Q: What surface of the target, a prohead protease from Clostridiaceae, does this nanobody cover?

Target: MTRKEIFDIVDPIYPCYAIGEHEGECVDPYIVLKFDNQVQSMNNANCGWQFVHVFLYAPLGDITVLDEMLDKAQKPLNEKLEFTGDITPEIIENEKKAYFRRLKYKIPKEVI

Starting nanobody: DVQLVESGGGLVQAGGSLRLSCAASGFSISDENMYWGRQAPGKGREWVSGIYYDTGVTAYASSVKGRFTISRDNAKNTLYLQMNNLKPEDTALYYCARKVVDDEGLYKYWGQGTQVTVSS

Backbone model:
């Protein structure tokens, strides 16, 4: 599964940005995607993982917007990717004036 | 080479309409998610609207929803933004954008922009 295919899962749901791309405060819900390093599998030296971080930002004032973002994003992501079970607690991001959570997904990658 | 050339901006009275065009070359807009953004004087760049290549789904910033319509003509390789019921707050440099995702990350390509000025 390519990075473009992953991006195309969530970009239609909420506006997607790279790390540092979003400017100003969170006025509307948005997503930040980060693709991380491959990690070699402990069970197979020729295989590894690529991690995909899905950061959800919702404007302060109504936390149910963040809950809705989770529901809308997790469903299609869980259909195509493996959820690691790693999700942050709800955090307030002061510079963005936003509620924030991060989901961590993984995909298998051949390491050689 | 990839190019995005915006046109159709101008001066318009509040309540008026404009249609922006973005002519793309060097790639097919039918294969990419395409976006409109804007930058008002003294402010950061703001996402306005997007159209998603595989589904044709459209999305809008809350400030323009119900007034603006994004569309594309794949045969002409051209993206459009129909702007209705324009307000002074819509005054900005409008640009189209293409986001490219590869093995190293997420990159943004955008045009030089077209100025829209809405007088009260």
């Amino acid at each position: 599964m390519t990075r473009k295919e992953i991006f195309d899962i969530v970009d239609p749901i909420y506006p997607c940005y790279a790390i540092g791309e979003h400017e100003g405060e969170c006025v509307d819900p948005y997503i930040v995607l980060k693709f991380d390093n491959q990690v070699q599998s402990m069970n197979n030296a020729n295989c590894g993982w690529q991690f995909v971080h899905v950061f959800l930002y919702a404007p302060l004032g109504d936390i149910t917007v963040l809950d809705e973002m989770l529901d809308k994003a997790q469903k299609p992501l869980n259909e195509k990717l493996e959820f690691t079970g790693d999700i942050t607690p709800e955090i307030i991001e002061n510079e963005k004036k936003a509620y924030f959570r991060r989901l961590k997904y993984k995909i298998p990658k051949e390491v050689i | 080479d990839v190019q995005l050339v915006e046109s159709g901006g101008g001066l318009v009275q509040a309540g008026g309409s404009l249609r922006l065009s973005c002519a793309a070359s060097g790639f097919s807009i039918s294969d990419e998610n395409m976006y409109w953004g804007r930058q008002a004087p003294g402010k950061g760049r703001e996402w306005v609207s997007g159209i998603y290549y595989d589904t044709g789904v459209t999305a809008y910033a809350s400030s323009v929803k119900g007034r603006f319509t994004i569309s594309r003509d794949n045969a002409k390789n051209t993206l459009y933004l129909q702007m209705n019921n324009l307000k002074p707050e819509d005054t900005a440099l409008y640009y189209c954008a293409r986001k490219v995702v590869d093995d190293e990350g997420l990159y943004k390509y955008w045009g030089q922009g077209t100025q829209v000025t809405v007088s009260s």

A: It covers a helical face of the target (R3, K4, F7, D8, D11, P12), loop residues between P15 and D28, and an area by the strand residues L33 and F35. Numbering is sequential along each chain, not an antibody scheme. All structures and effects on binding here are computed, not measured.

Q: In the binder's CDR3, D103 hydrogen-bonds through its backbone to target R3. True or false: D103F strengthens binding.

A: False; predicted binding is essentially unchanged. F103 keeps the bond, which needs no particular side chain. The start remains the best design so far.

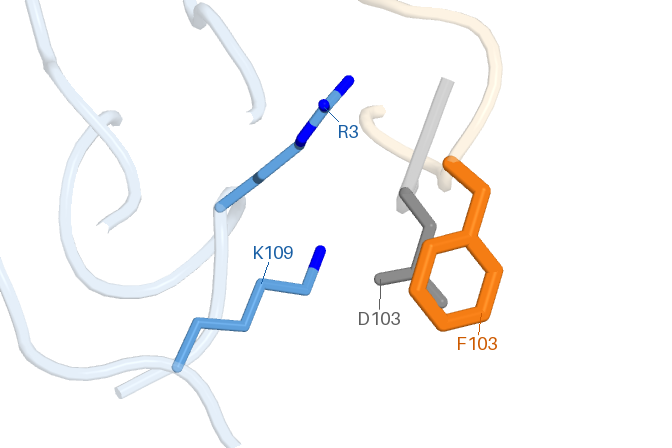
D103F near target R3 and K109, with the old side chain gray, the new one orange and target residues blue. The close-ups each come from a single predicted structure, whose polar contacts are dashed; a bond that most other predictions lack is treated as absent in the text.

Q: Binder L106 rests against target F7, Y17 and A18. Would L106A cost some binding?

A: Yes, binding is predicted to drop. The variant has no reliable modelled placement, but alanine is probably too short to cover this hydrophobic patch.

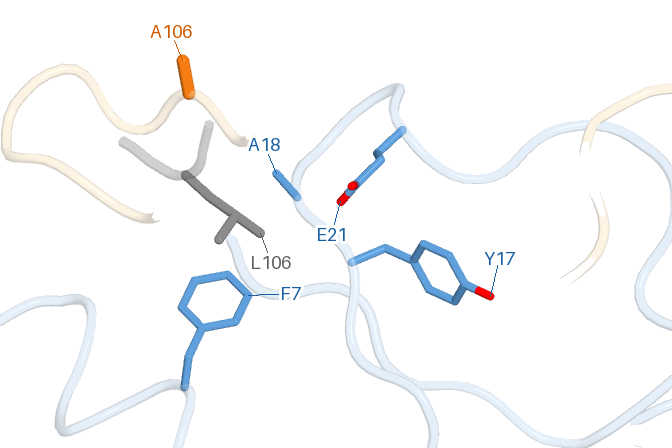
L106A with target F7, Y17, A18 and E21.

Q: In CDR1, Y35 lies against target D11 and hydrogen-bonds to it. Claim: Y35V and the best design so far bind about equally.

A: False; the variant is expected to bind worse. Its contacts are uncertain, though valine lacks both the reach and the hydroxyl that presumably suit the target's carboxylate.

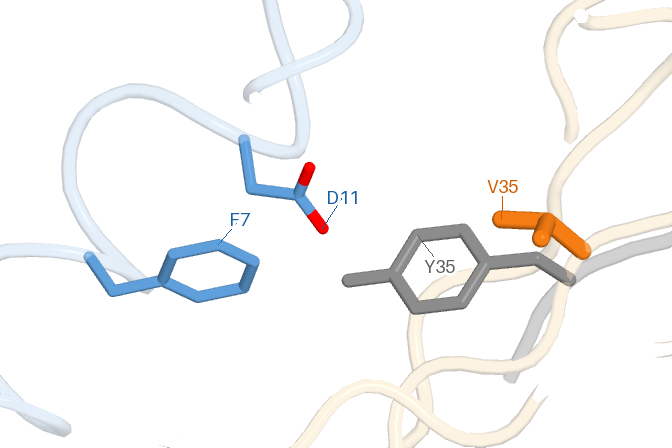
Y35V with target F7 and D11.

Q: Back at binder D103, with its backbone bond to target R3, does D103S make a weaker binder?

A: Not weaker, just about equivalent in the prediction. Serine also keeps the bond, suggesting that the aspartate's charge adds little.

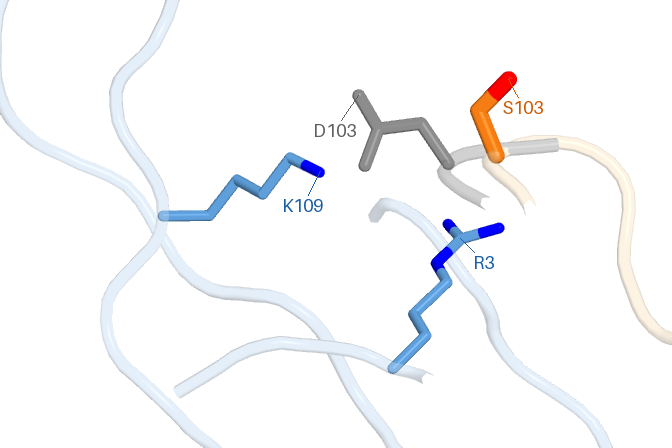
D103S with target R3 and K109.

Q: K99, in CDR3, touches target F7 and hydrogen-bonds to the backbone of target C16. What is the net effect of K99E?

A: A large predicted loss, with no dependable picture of the complex. A negative charge here may be repelled by the target's nearby D11 and E21.

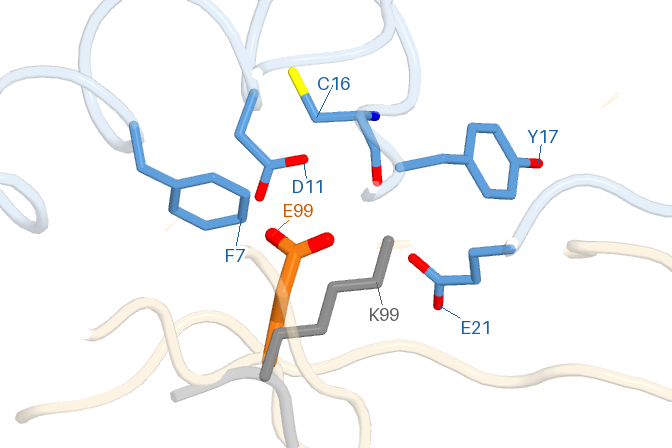
K99E laid onto the earlier design's pose, with target F7, D11, C16 and E21.

Q: Binder E104 only grazes target R3. True or false: E104Y strengthens binding.

A: False; computed binding stays about the same. Tyrosine also just brushes R3, so the position seems peripheral. The binder's framework R45 gains packing against target E23, without evident benefit.

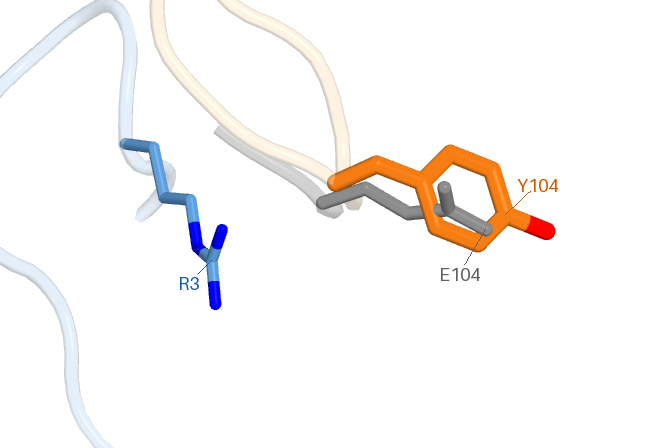
E104Y with target R3.

Q: Would K99W, replacing the lysine that meets target F7 and C16, cost some binding?

A: Yes, the prediction is weaker binding. No trustworthy arrangement emerges, and the rigid indole may be too bulky for this site. The start is still the best design so far.

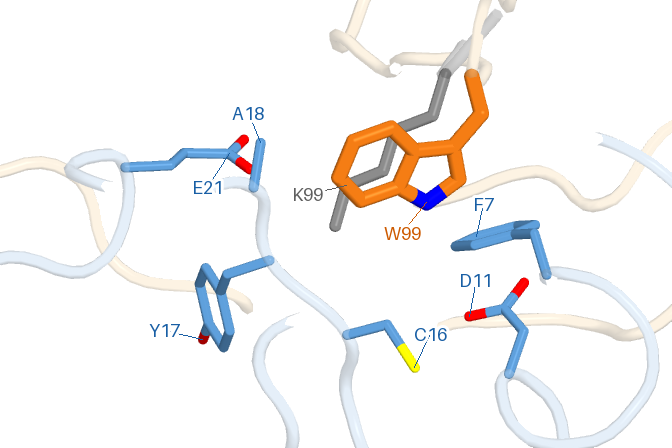
K99W with target F7, D11, C16, Y17 and E21.

Q: N33, in CDR1, hydrogen-bonds to target D8 and D11. Claim: N33R leaves binding about equal.

A: False; modelled binding is far worse, and the new contacts cannot be assigned. Arginine might seem a natural partner for two aspartates, but the short amide probably fits a spacing that the long side chain cannot.

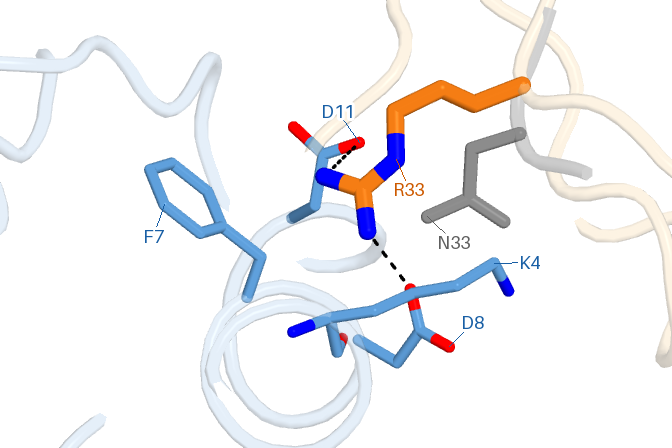
N33R with target K4, F7, D8 and D11.

Q: Does K99Q, at the lysine contacting target F7 and C16, make a weaker binder?

A: Not weaker; it is predicted to be far stronger, and becomes the best design so far. Q99 stays against F7 but drops the bond to C16, so the contacts alone do not explain the gain. Given the glutamate and tryptophan results, a neutral, medium-sized side chain may be easiest to bury beside that ring.

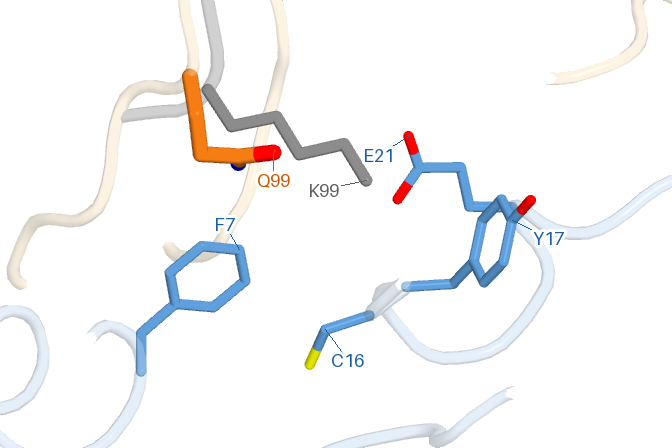
K99Q with target F7, C16, Y17 and E21.

Q: With K99Q carried forward, what is the net effect of D103W, where the binder's backbone bonds to target R3?

A: A large computed loss, leaving no convincing placement. Phenylalanine and serine are tolerated in the starting design, so the earlier contacts offer no explanation. Tryptophan's greater bulk or the changed background could matter.

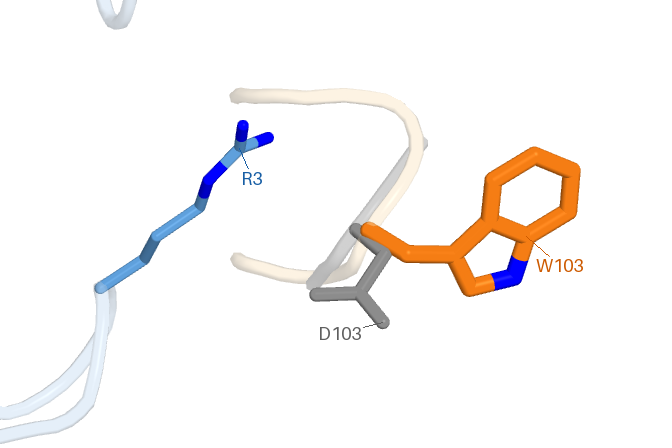
D103W with target R3.

Q: D54, in CDR2, has no consistent contact with the target. True or false: D54L strengthens binding.

A: True, predicted binding improves, and D54L joins K99Q. L54 settles against target D8, as does binder Y53. Binder E32 forms a salt bridge with target K4 and binder L106 reaches target L33, while binder Y52 loses its bond to the backbone of target D11. Removing a negative charge beside D8 plausibly helps, along with the added packing.

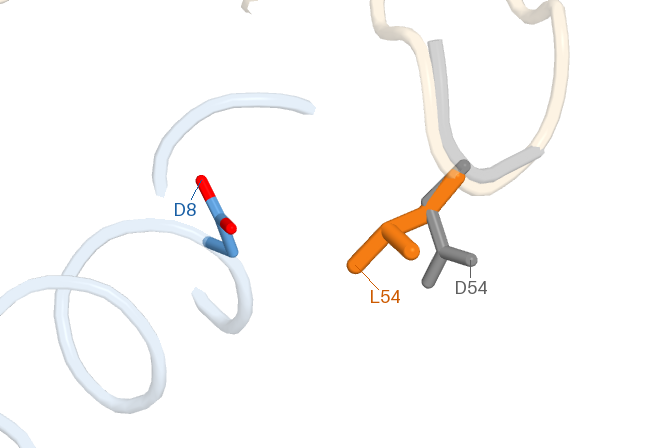
D54L with target D8.

Q: Binder L106 now touches target F7, A18 and L33. Would L106F cost some binding?

A: No, it gains binding in the prediction, and the mutation is kept. F106 holds those contacts and adds target Y17 and F35. Binder K108 gains a backbone bond to target E21, although the binder's E32 salt bridge and D103 backbone bond disappear. The ring probably fills the hydrophobic patch better than leucine, consistent with the loss from alanine.

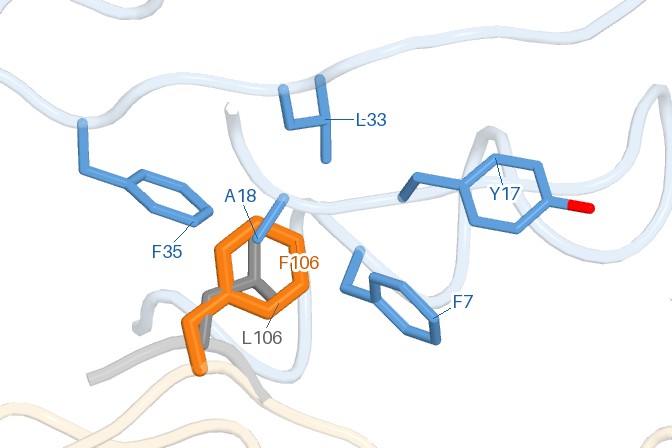
L106F with target F7, Y17, A18, L33 and F35.

Q: Y52, in CDR2, lies across target D11 and P12. Claim: Y52E and the best design so far bind about equally.

A: False; the variant is predicted to bind far worse. E52 touches only P12. Binder N33 and L54 lose their contacts with target D8, and binder K108 loses its backbone bond to target E21. An acid beside the target's aspartates likely unsettles the wider interface.

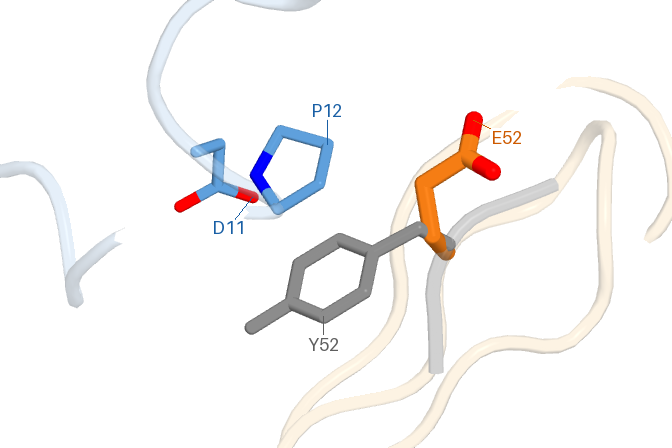
Y52E with target D11 and P12.

Q: Does Y52R, replacing the same ring over target D11 and P12, make a weaker binder?

A: Yes, a far weaker one is expected, and its placement is unresolved. Since both charges fare badly, the tyrosine's flat, neutral surface is probably what matters.

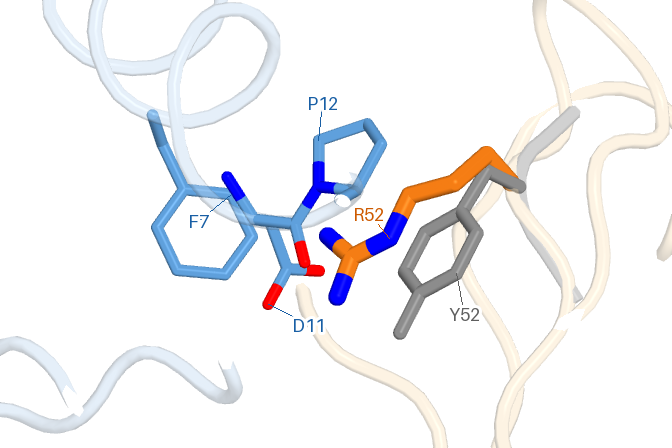
Y52R laid onto the earlier design's pose, with target F7, D11 and P12.

Q: D102, in CDR3, scarcely reaches target R3. What is the net effect of D102L?

A: A net loss in computed binding. Leucine makes equally little contact, and binder D103 even regains its backbone bond to R3, so the contacts do not account for it. Aspartate might help shape the loop or suit an exposed position.

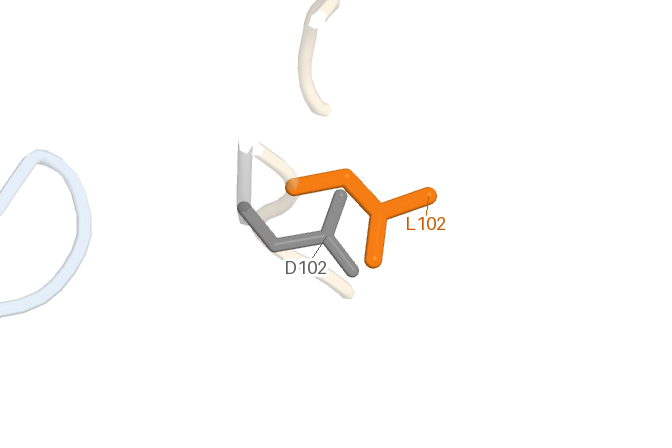
D102L, with no target residue close enough to be drawn.

Q: Binder F106 sits against target F7, Y17, A18, L33 and F35. True or false: F106Y strengthens binding.

A: False; predicted binding gets much weaker. Y106 hydrogen-bonds to the backbones of target Y17 and L33 and keeps most of the packing, but loses F7. Burying the hydroxyl may shift the ring and cost more than the new bonds repay.

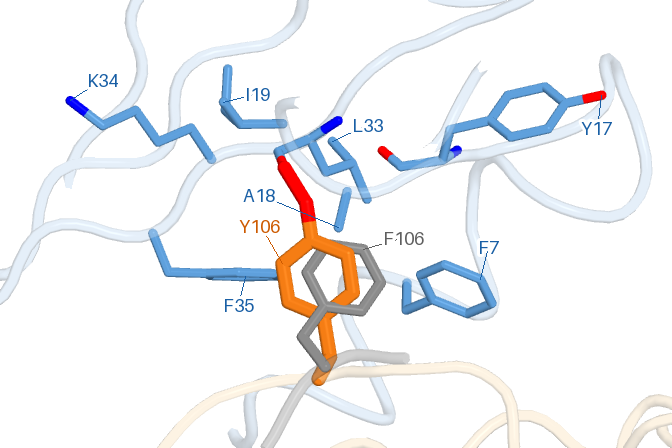
F106Y with target F7, Y17, A18, L33 and F35.

Q: Which design comes out best overall?

A: The one carrying K99Q, D54L and L106F. It is predicted to bind far better than the start, with a confidently modelled interface.

Its sequence: DVQLVESGGGLVQAGGSLRLSCAASGFSISDENMYWGRQAPGKGREWVSGIYYLTGVTAYASSVKGRFTISRDNAKNTLYLQMNNLKPEDTALYYCARQVVDDEGFYKYWGQGTQVTVSS

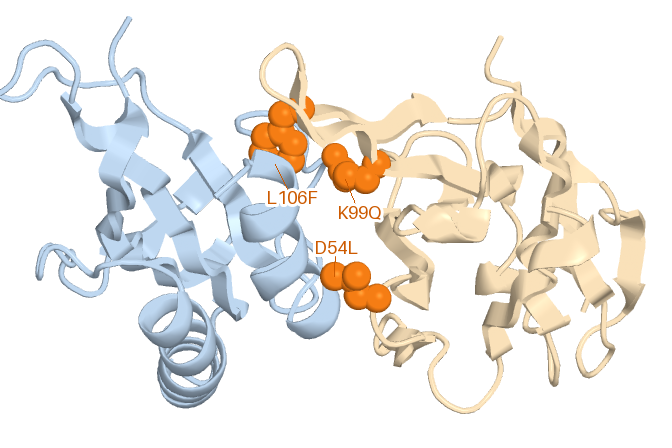
The whole final complex, with the target pale blue, the binder pale orange and the side chains that differ from the start as orange spheres.

Q: What does this target want from a binder?

A: The predictions favor uncharged packing around target F7: glutamine at binder position 99, V101 alongside, and phenylalanine at 106 extending to target L33 and F35. Around the target's acidic D8 and D11, they favor neutral hydrogen-bonding and packing groups, namely binder N33, Y35, Y52, Y53 and L54. Binder R45, W47, S62 and K108 contact the target's loops, though they, like V101 and Y53, are untested by mutation.

On the binder, the predictions argue against charge at 52, charge or great bulk at 99, arginine at 33, valine at 35, and either shrinking 106 or giving it a hydroxyl. Positions 103 and 104 accept some changes without gain, but even this edge has limits: leucine at 102 and tryptophan at 103 are both disfavored.